Client: The target is the reverse transcriptase zinc-binding domain-containing protein from Mytilus coruscus.

Target sequence: MSHNNSIREIAWRQHTAGRPNSFFKKINDILDMYQLPSFNEIMNQHYNKLDWKNIVRTAISSHWTVKLKADCEEKSTLKLLSKRNLNIGQTHNVWDTISSPVKDVRKAATKVRMLTGTYMLQTLKVKFIQAEIDPTCPICKLEAEDLQHLLTSCPAYRHIRKSHFQQIKEYVVSKIGNSVWTINFNNKMAITELLIDCQSLVERNILPNDKMILRTIEMKSRDYCHLIHMKRMNITNV

Starting minibinder: SSDERKAREFLGSPEFKRDFREFKRDGGDASSSVFERFIVKILLDFDGEELIEIFSLLEEEFSSYVSSSS

Here is the predicted structure of the unmutated complex.
Amino acid sequence: MSHNNSIREIAWRQHTAGRPNSFFKKINDILDMYQLPSFNEIMNQHYNKLDWKNIVRTAISSHWTVKLKADCEEKSTLKLLSKRNLNIGQTHNVWDTISSPVKDVRKAATKVRMLTGTYMLQTLKVKFIQAEIDPTCPICKLEAEDLQHLLTSCPAYRHIRKSHFQQIKEYVVSKIGNSVWTINFNNKMAITELLIDCQSLVERNILPNDKMILRTIEMKSRDYCHLIHMKRMNITNV
Amino acid sequence: SSDERKAREFLGSPEFKRDFREFKRDGGDASSSVFERFIVKILLDFDGEELIEIFSLLEEEFSSYVSSSS
Repeated sequence: MSHNNSIREIAWRQHTAGRPNSFFKKINDILDMYQLPSFNEIMNQHYNKLDWKNIVRTAISSHWTVKLKADCEEKSTLKLLSKRNLNIGQTHNVWDTISSPVKDVRKAATKVRMLTGTYMLQTLKVKFIQAEIDPTCPICKLEAEDLQHLLTSCPAYRHIRKSHFQQIKEYVVSKIGNSVWTINFNNKMAITELLIDCQSLVERNILPNDKMILRTIEMKSRDYCHLIHMKRMNITNV
Repeated sequence: SSDERKAREFLGSPEFKRDFREFKRDGGDASSSVFERFIVKILLDFDGEELIEIFSLLEEEFSSYVSSSS
């Protein structure tokens, strides 16, 4: 009780002192950005543990839905995004498959960056930095590091493709048949679309409009993209 | 208190130390996505009483780091 009063006094003094970089100011800025209660409100009110967890999860999901939608509207070159799946709280399977709060949010955020074209690859650095940056993949040095190279071609991730992409392929073939697979997935762009946003393939009648099939593909592709990301971070010492 | 003890156990955990090291490597920028993800992780894992203790202890650690790194 007296310790909590000391904490409240410190937070109040930092707020009233008008220090823009104070720790509690930064915490309150983040809370406000997510439309969560301020630190003062947290100190002064009881929140049931379960209610608090739901409040935080809802606020985070809502914030990122709005932000993703705005980012997609600003970036006219987002070719792999299905517009009908932008609402995180409604329809996009990458968010529907989250089972662990923190780990799944990180995996989903990585896949969302790949989906929206904001995952920092060498070809993206060339576009944004305009310095004389070599777009070539720094790991394999064989071709430009774009998303298609990352997910379908780079030899650094061969083991992950043999285990996890092969499982995705076998699943899809079991649902659409080998002939349909061969006709529609004979190029790396189509495979990239399958891995990033399989809903777009339903719209083109390549995949059946079946909720469980799409969820299964999304869950497997999220895990695949996560493993690729983790391997890339490990190789680049980040 | 039990909330204070739980907060000190968290700040001593290998998971916190790893995440705080990543935050320091990113330059300690409170406006960065690393700092935001760090705080969101804490918001998701702890209730309001625990957060009071954790953010108090983090404030002490953050102020010490910022002062020394000038």

Consultant: All structures and binding outcomes here are computed predictions, not measurements.

Client: The first step gives the binder isoleucine in place of Ala30, leucine in place of Glu36 and valine in place of Ile52. On the target, the alanine touches Lys26, the glutamate meets Met33 and hydrogen-bonds to Tyr34, and the original isoleucine contacts Ile7, Phe39 and Met43. What happens?

Consultant: Predicted binding is about unchanged, so the start remains the working design. Binder Ile30 adds target Asn21, Leu36 loses the hydrogen bond, and Val52 trades target Ile7 for Ile42. Gains and losses may cancel.

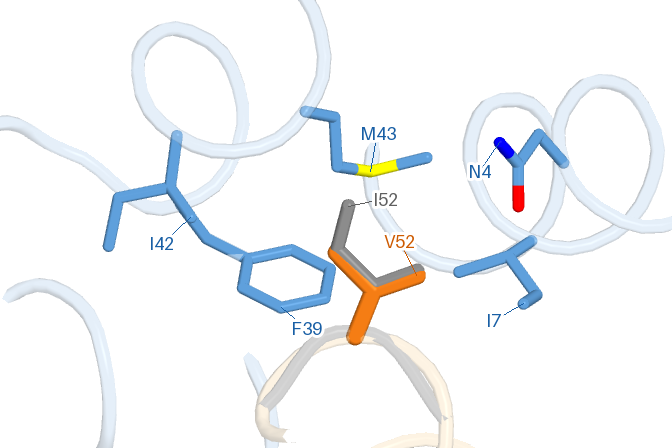
Valine in place of Ile52 near target Phe39, Ile42 and Met43, with the old side chain gray, the new orange and target residues blue. In every panel, a dashed line is a polar contact in that particular model; some don't hold up in repeat predictions, and the text doesn't count them.

Client: What about asparagine in place of Asp19, methionine in place of Val40 and tyrosine in place of Glu49? Asp19 forms a salt bridge with target Arg106, Val40 rests against target Tyr34 and Ile60, and Glu49 grazes target Asn4 and His46.

Consultant: Predicted binding is greatly reduced, and no reliable pose emerges. Losing the salt bridge or crowding position 40 could be responsible.

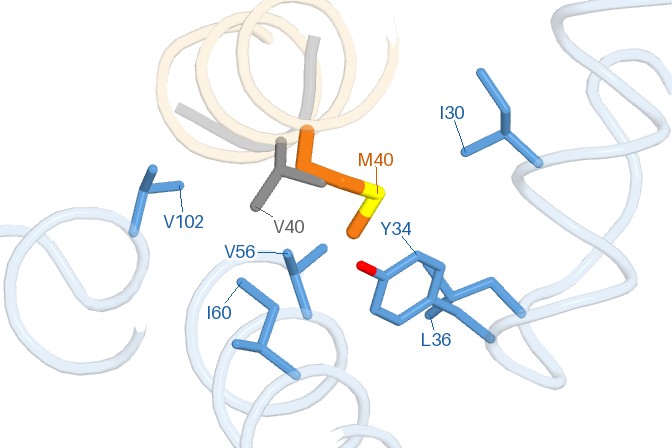
Methionine in place of Val40, near target Tyr34 and Ile60.

Client: Next come valine in place of Ile52, tyrosine in place of Glu53 and leucine in place of Phe55. Ile52 touches target Ile7, Phe39 and Met43, Glu53 hydrogen-bonds to target His3, and Phe55 lies against target Phe23, Ile27 and Phe39.

Consultant: Predicted binding stays about level, and none is kept. Tyr53 hydrogen-bonds to target Asn4, while Leu55 retains target Ile27 and Phe39, suggesting that a smaller nonpolar residue can serve there.

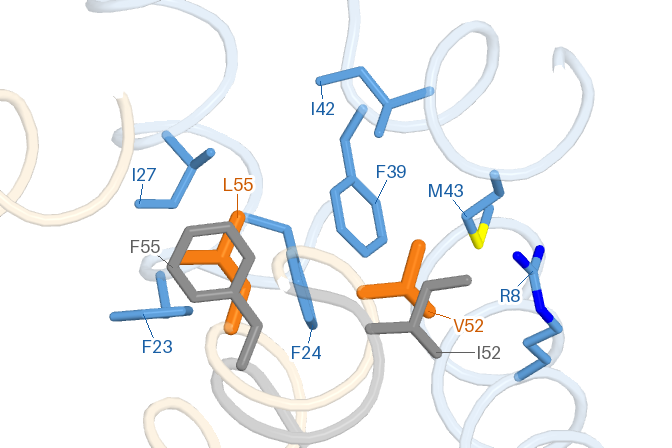
Valine in place of Ile52 and leucine in place of Phe55, near target Ile27, Phe39 and Met43.

Client: Suppose leucine in place of Phe55 comes with threonine in place of Ile39 and tyrosine in place of Phe62? All sit on one patch, Ile39 touching target Ile27 and Ile30, and Phe62 touching target Phe23.

Consultant: That sharply reduces predicted binding, leaving the binder's placement uncertain. Since Leu55 is tolerated in the previous step, the new hydroxyls beside nonpolar surface are likelier causes, though neither is isolated.

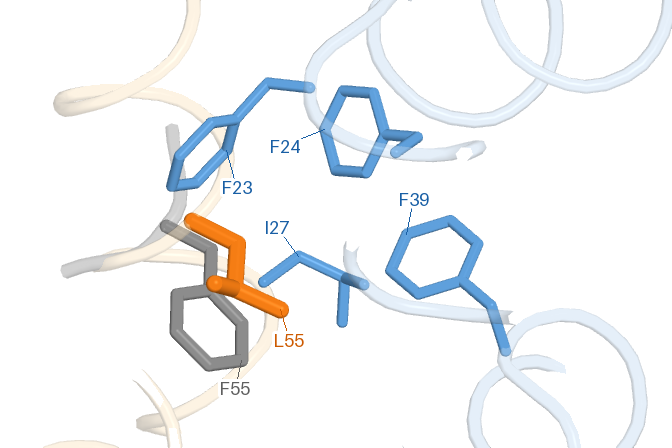
Leucine in place of Phe55, among target Phe23, Phe24, Ile27 and Phe39.

Client: And tyrosine in place of Phe55 alone, where the ring meets target Phe23, Ile27 and Phe39?

Consultant: Predicted binding is greatly reduced, with no dependable pose. The only addition is a hydroxyl, which is probably costly to bury in this hydrophobic site, or too bulky for it.

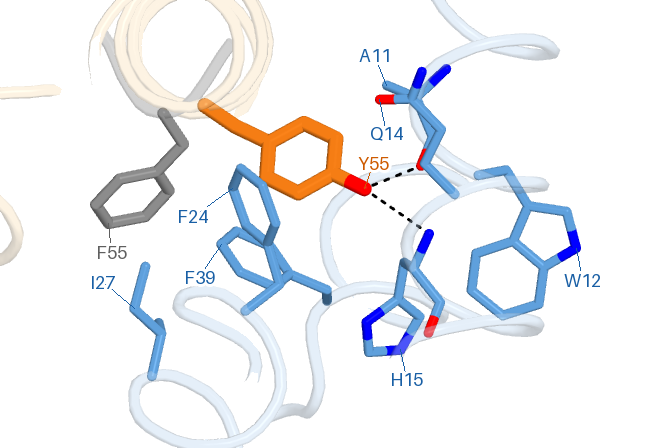
Tyrosine in place of Phe55, near target His15, Phe24, Ile27 and Phe39.

Client: How about threonine in place of Asp19, glutamine in place of Phe35 and methionine in place of Ile52? Their target partners are Arg106 for the aspartate, Phe23 and Ile30 for the phenylalanine, and Ile7, Phe39 and Met43 for the isoleucine.

Consultant: The reduction in predicted binding is large, and no trustworthy pose results. Polar glutamine may be a poor substitute for the ring, but this is also another setback involving removal of Asp19's charge.

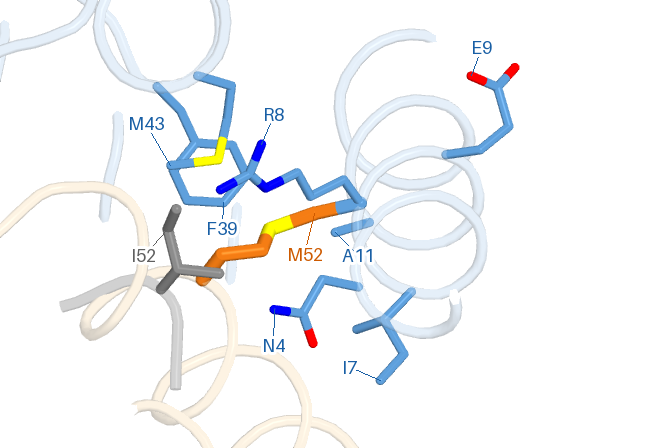
Methionine in place of Ile52, near target Ile7, Phe39 and Met43.

Client: Now take glutamate in place of Arg37, alanine in place of Gly48 and tyrosine in place of Glu53. Arg37 sits near the likewise positive target Arg113, Gly48 brushes target Ile42, and Glu53 hydrogen-bonds to target His3.

Consultant: Predicted binding is improved, and all three enter the working design. Glu37 forms a salt bridge with target Arg113, Ala48 nestles against target Tyr47 and Trp52, and Tyr53 meets target Ile7 and hydrogen-bonds to Asn4. Turning repulsion into attraction is a plausible reason, though alanine's packing and preference for helices may contribute.

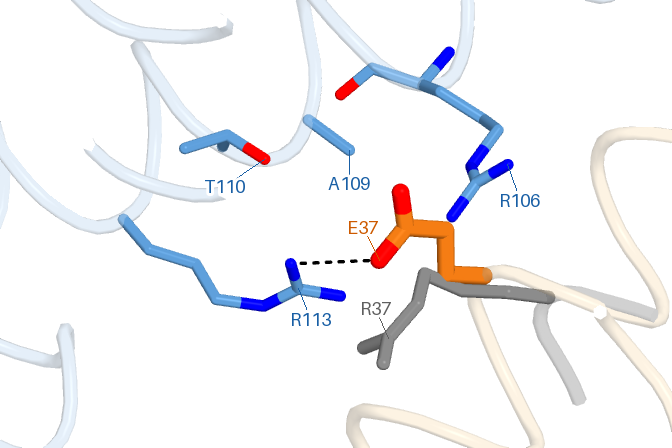
Glutamate in place of Arg37, near target Arg106 and Arg113.

Client: What does lysine in place of Glu36 do? The glutamate touches target Ile30 and Met33 and hydrogen-bonds to Tyr34.

Consultant: It leaves predicted binding essentially unchanged and is dropped. Lys36 keeps only target Met33, so the hydrogen bond appears dispensable.

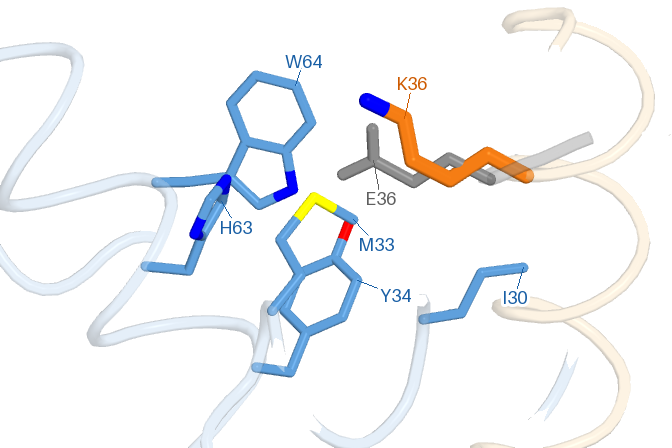
Lysine in place of Glu36, near target Ile30, Met33 and Tyr34.

Client: Consider tyrosine in place of Phe20, aspartate in place of Glu36 and tyrosine in place of Leu43. Phe20 skims target Phe23, Glu36 has those same partners, and Leu43 touches target Leu31.

Consultant: Predicted binding is reduced. Tyr43 reaches further, meeting target Leu36, Ile42, Trp52 and Val56 and hydrogen-bonding to the Pro37 backbone, while Asp36 touches only target Ile30. The larger ring may crowd its site, but the mutations cannot be separated.

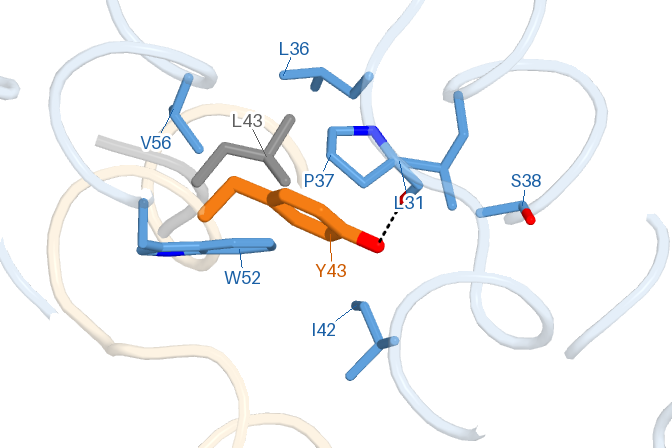
Tyrosine in place of Leu43, among target Leu31, Pro37 and Trp52.

Client: And asparagine in place of Ser31, a binder loop residue with no consistent target contact?

Consultant: This improves predicted binding and is carried forward. Asn31 has no lasting target partner either, so the contacts do not explain the gain.

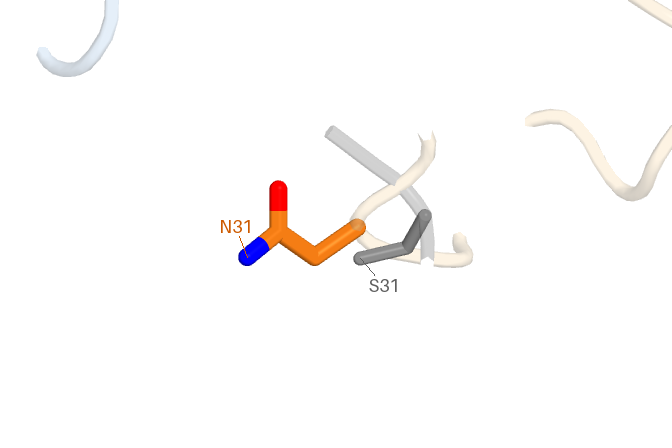
Asparagine in place of Ser31, with no target residue near enough to draw.

Client: What of lysine in place of Asp45, which has a backbone hydrogen bond with target Lys53?

Consultant: Predicted binding is much the same, so Asp45 stays. Lysine keeps that bond and adds contact with target Val102. A backbone interaction plausibly depends little on the side chain.

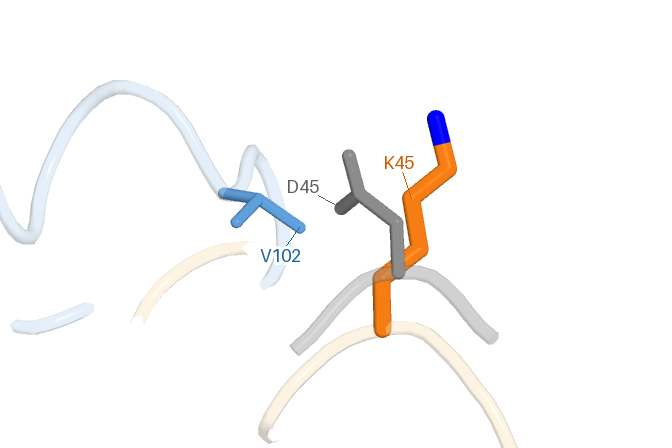
Lysine in place of Asp45, beside target Val102.

Client: In the binder's first helix, Glu4 hydrogen-bonds to target His3. What follows from valine in place of Glu4?

Consultant: Reduced predicted binding. Val4 merely grazes target Asn4. The lost bond may matter, as may valine's weaker tendency to form helices.

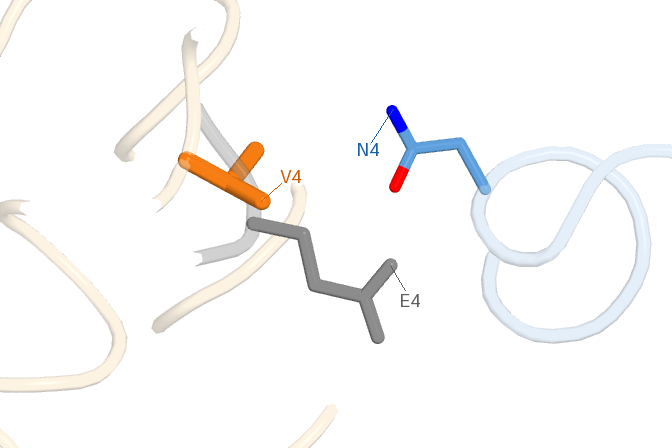
Valine in place of Glu4, near target Asn4.

Client: How does arginine in place of Tyr53 fare? The tyrosine now only brushes target Asn4 and Ile7.

Consultant: Predicted binding is reduced. Arg53 finds no stable partner and the binder shifts. With glutamate and tyrosine both tolerated, positive charge may be the difficulty.

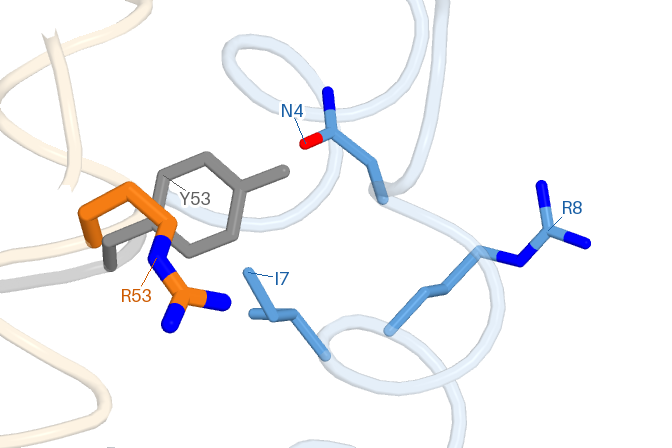
Arginine in place of Tyr53, near target Asn4, Ile7 and Arg8.

Client: And aspartate in place of Arg8, in the binder's first helix, without a regular target contact?

Consultant: That reduces predicted binding too. Asp8 stays unengaged, while binder Glu37 loses target Arg106, Leu44 loses target Arg57, and other contacts appear. The effect seems indirect, with no clear cause.

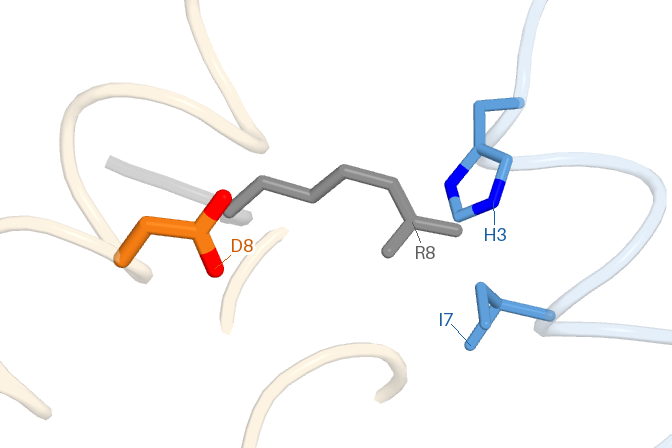
Aspartate in place of binder Arg8, with target His3 and Ile7.

Client: Next are isoleucine in place of Ala30, threonine in place of Val40 and valine in place of Ile52. Ala30 now lacks a steady partner, Val40 touches target Tyr34 and Ile60, and Ile52 meets target Ile42 and Met43.

Consultant: Predicted binding improves, and the working design takes all three. Thr40 preserves valine's packing and hydrogen-bonds to target Tyr34, which binder Glu36 releases. Binder Ile30 reaches target Ser22 and Lys26, and Val52 keeps the same partners. Threonine, valine's size but polar, is a tempting explanation, since the other two appear in the neutral first step. The backgrounds differ, however, so credit remains shared.

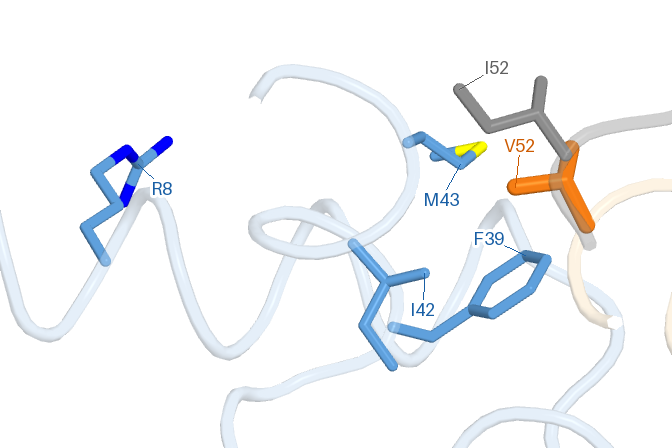
Valine in place of Ile52, near target Phe39, Ile42 and Met43.

Client: What about lysine in place of Phe35, tyrosine in place of Phe55 and tyrosine in place of Glu59? Phe35 covers target Phe23, Lys26 and Ile30, Phe55 touches target Ile27 and Phe39, and Glu59 lies against target Phe23 and Phe24.

Consultant: Predicted binding is greatly reduced. Lys35 retains only target Lys26. Tyr55 hydrogen-bonds to target His15 but leaves Ile27, and Tyr59 bonds to the backbone of target Gln14. New hydrogen bonds apparently cannot repay the lost hydrophobic packing, consistent with the result for Tyr55 alone.

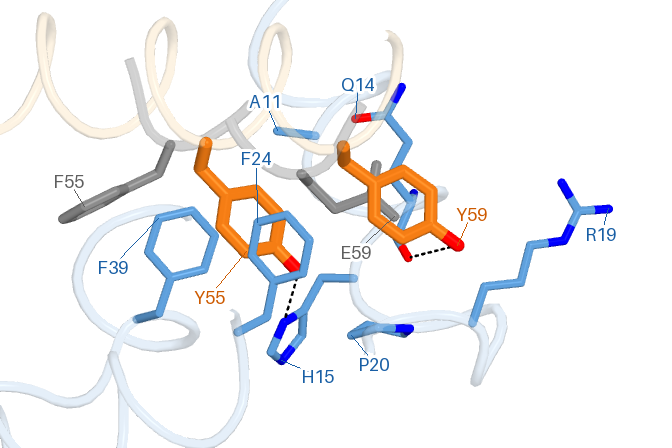
Tyrosine in place of both Glu59 and Phe55, near target Gln14, His15 and Phe24.

Client: And lysine in place of Asp26, tyrosine in place of Leu58 and threonine in place of Ser63? Only Leu58 has a consistent contact, with target Phe23.

Consultant: Predicted binding is about unchanged, and none is adopted. Tyr58 still meets target Phe23, binder Lys26 just reaches target Met233, and Thr63 stays free. These positions seem more forgiving.

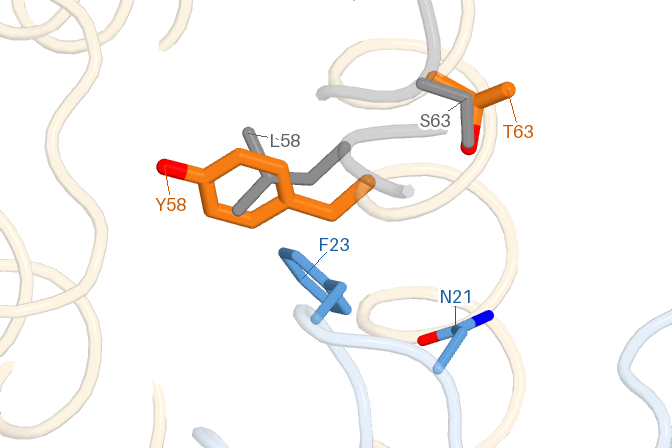
Tyrosine in place of Leu58 and threonine in place of Ser63, with target Asn21 and Phe23.

Client: Which design comes out best?

Consultant: The one carrying Ile30, Asn31, Glu37, Thr40, Ala48, Val52 and Tyr53. Its predicted binding is greatly improved over the start, and its interface is modelled with confidence.

Final sequence: SSDERKAREFLGSPEFKRDFREFKRDGGDINSSVFEEFITKILLDFDAEELVYIFSLLEEEFSSYVSSSS

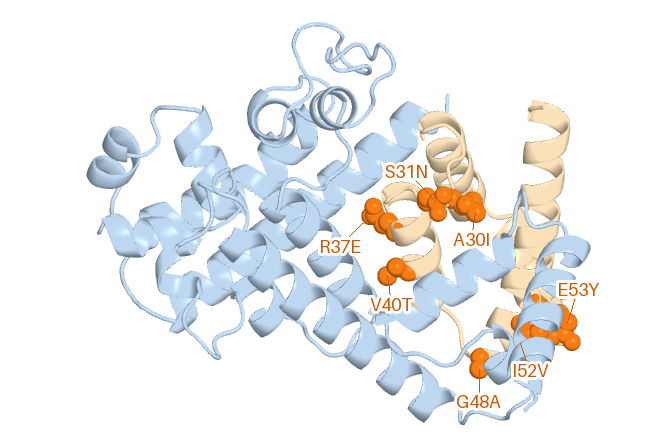
The final complex, with the target pale blue, the binder pale orange and side chains that differ from the start as orange spheres.

Client: So what does this target want from a binder?

Consultant: The predictions favor a hydrophobic face on the binder's third and fourth helices. Binder Phe35, Ile39, Phe55, Leu58 and Phe62 cover the patch formed by target Phe23, Ile27, Ile30 and Phe39. Alongside, Leu43 meets target Leu31, Leu44 meets target Ile60 and Val102, Ala48 and Leu51 meet target Trp52, and Val52 meets target Ile42 and Met43.

Around that face, they favor acidic residues at binder positions 37 and 47, opposite target Arg113 and Lys49, and a compact residue such as threonine at 40, beside target Tyr34. Much of this rests on modelled contacts and grouped mutations. Binder Asn31 helps by itself, for unclear reasons.

In the binder, the predictions argue most clearly against tyrosine at 55, and also against valine at 4, aspartate at 8 and arginine at 53. Less certainly, they discourage polar residues at 35 and 39, bulkier ones at 40 and 43, and removing Asp19. Preserving the nonpolar fit appears to matter more than adding contacts.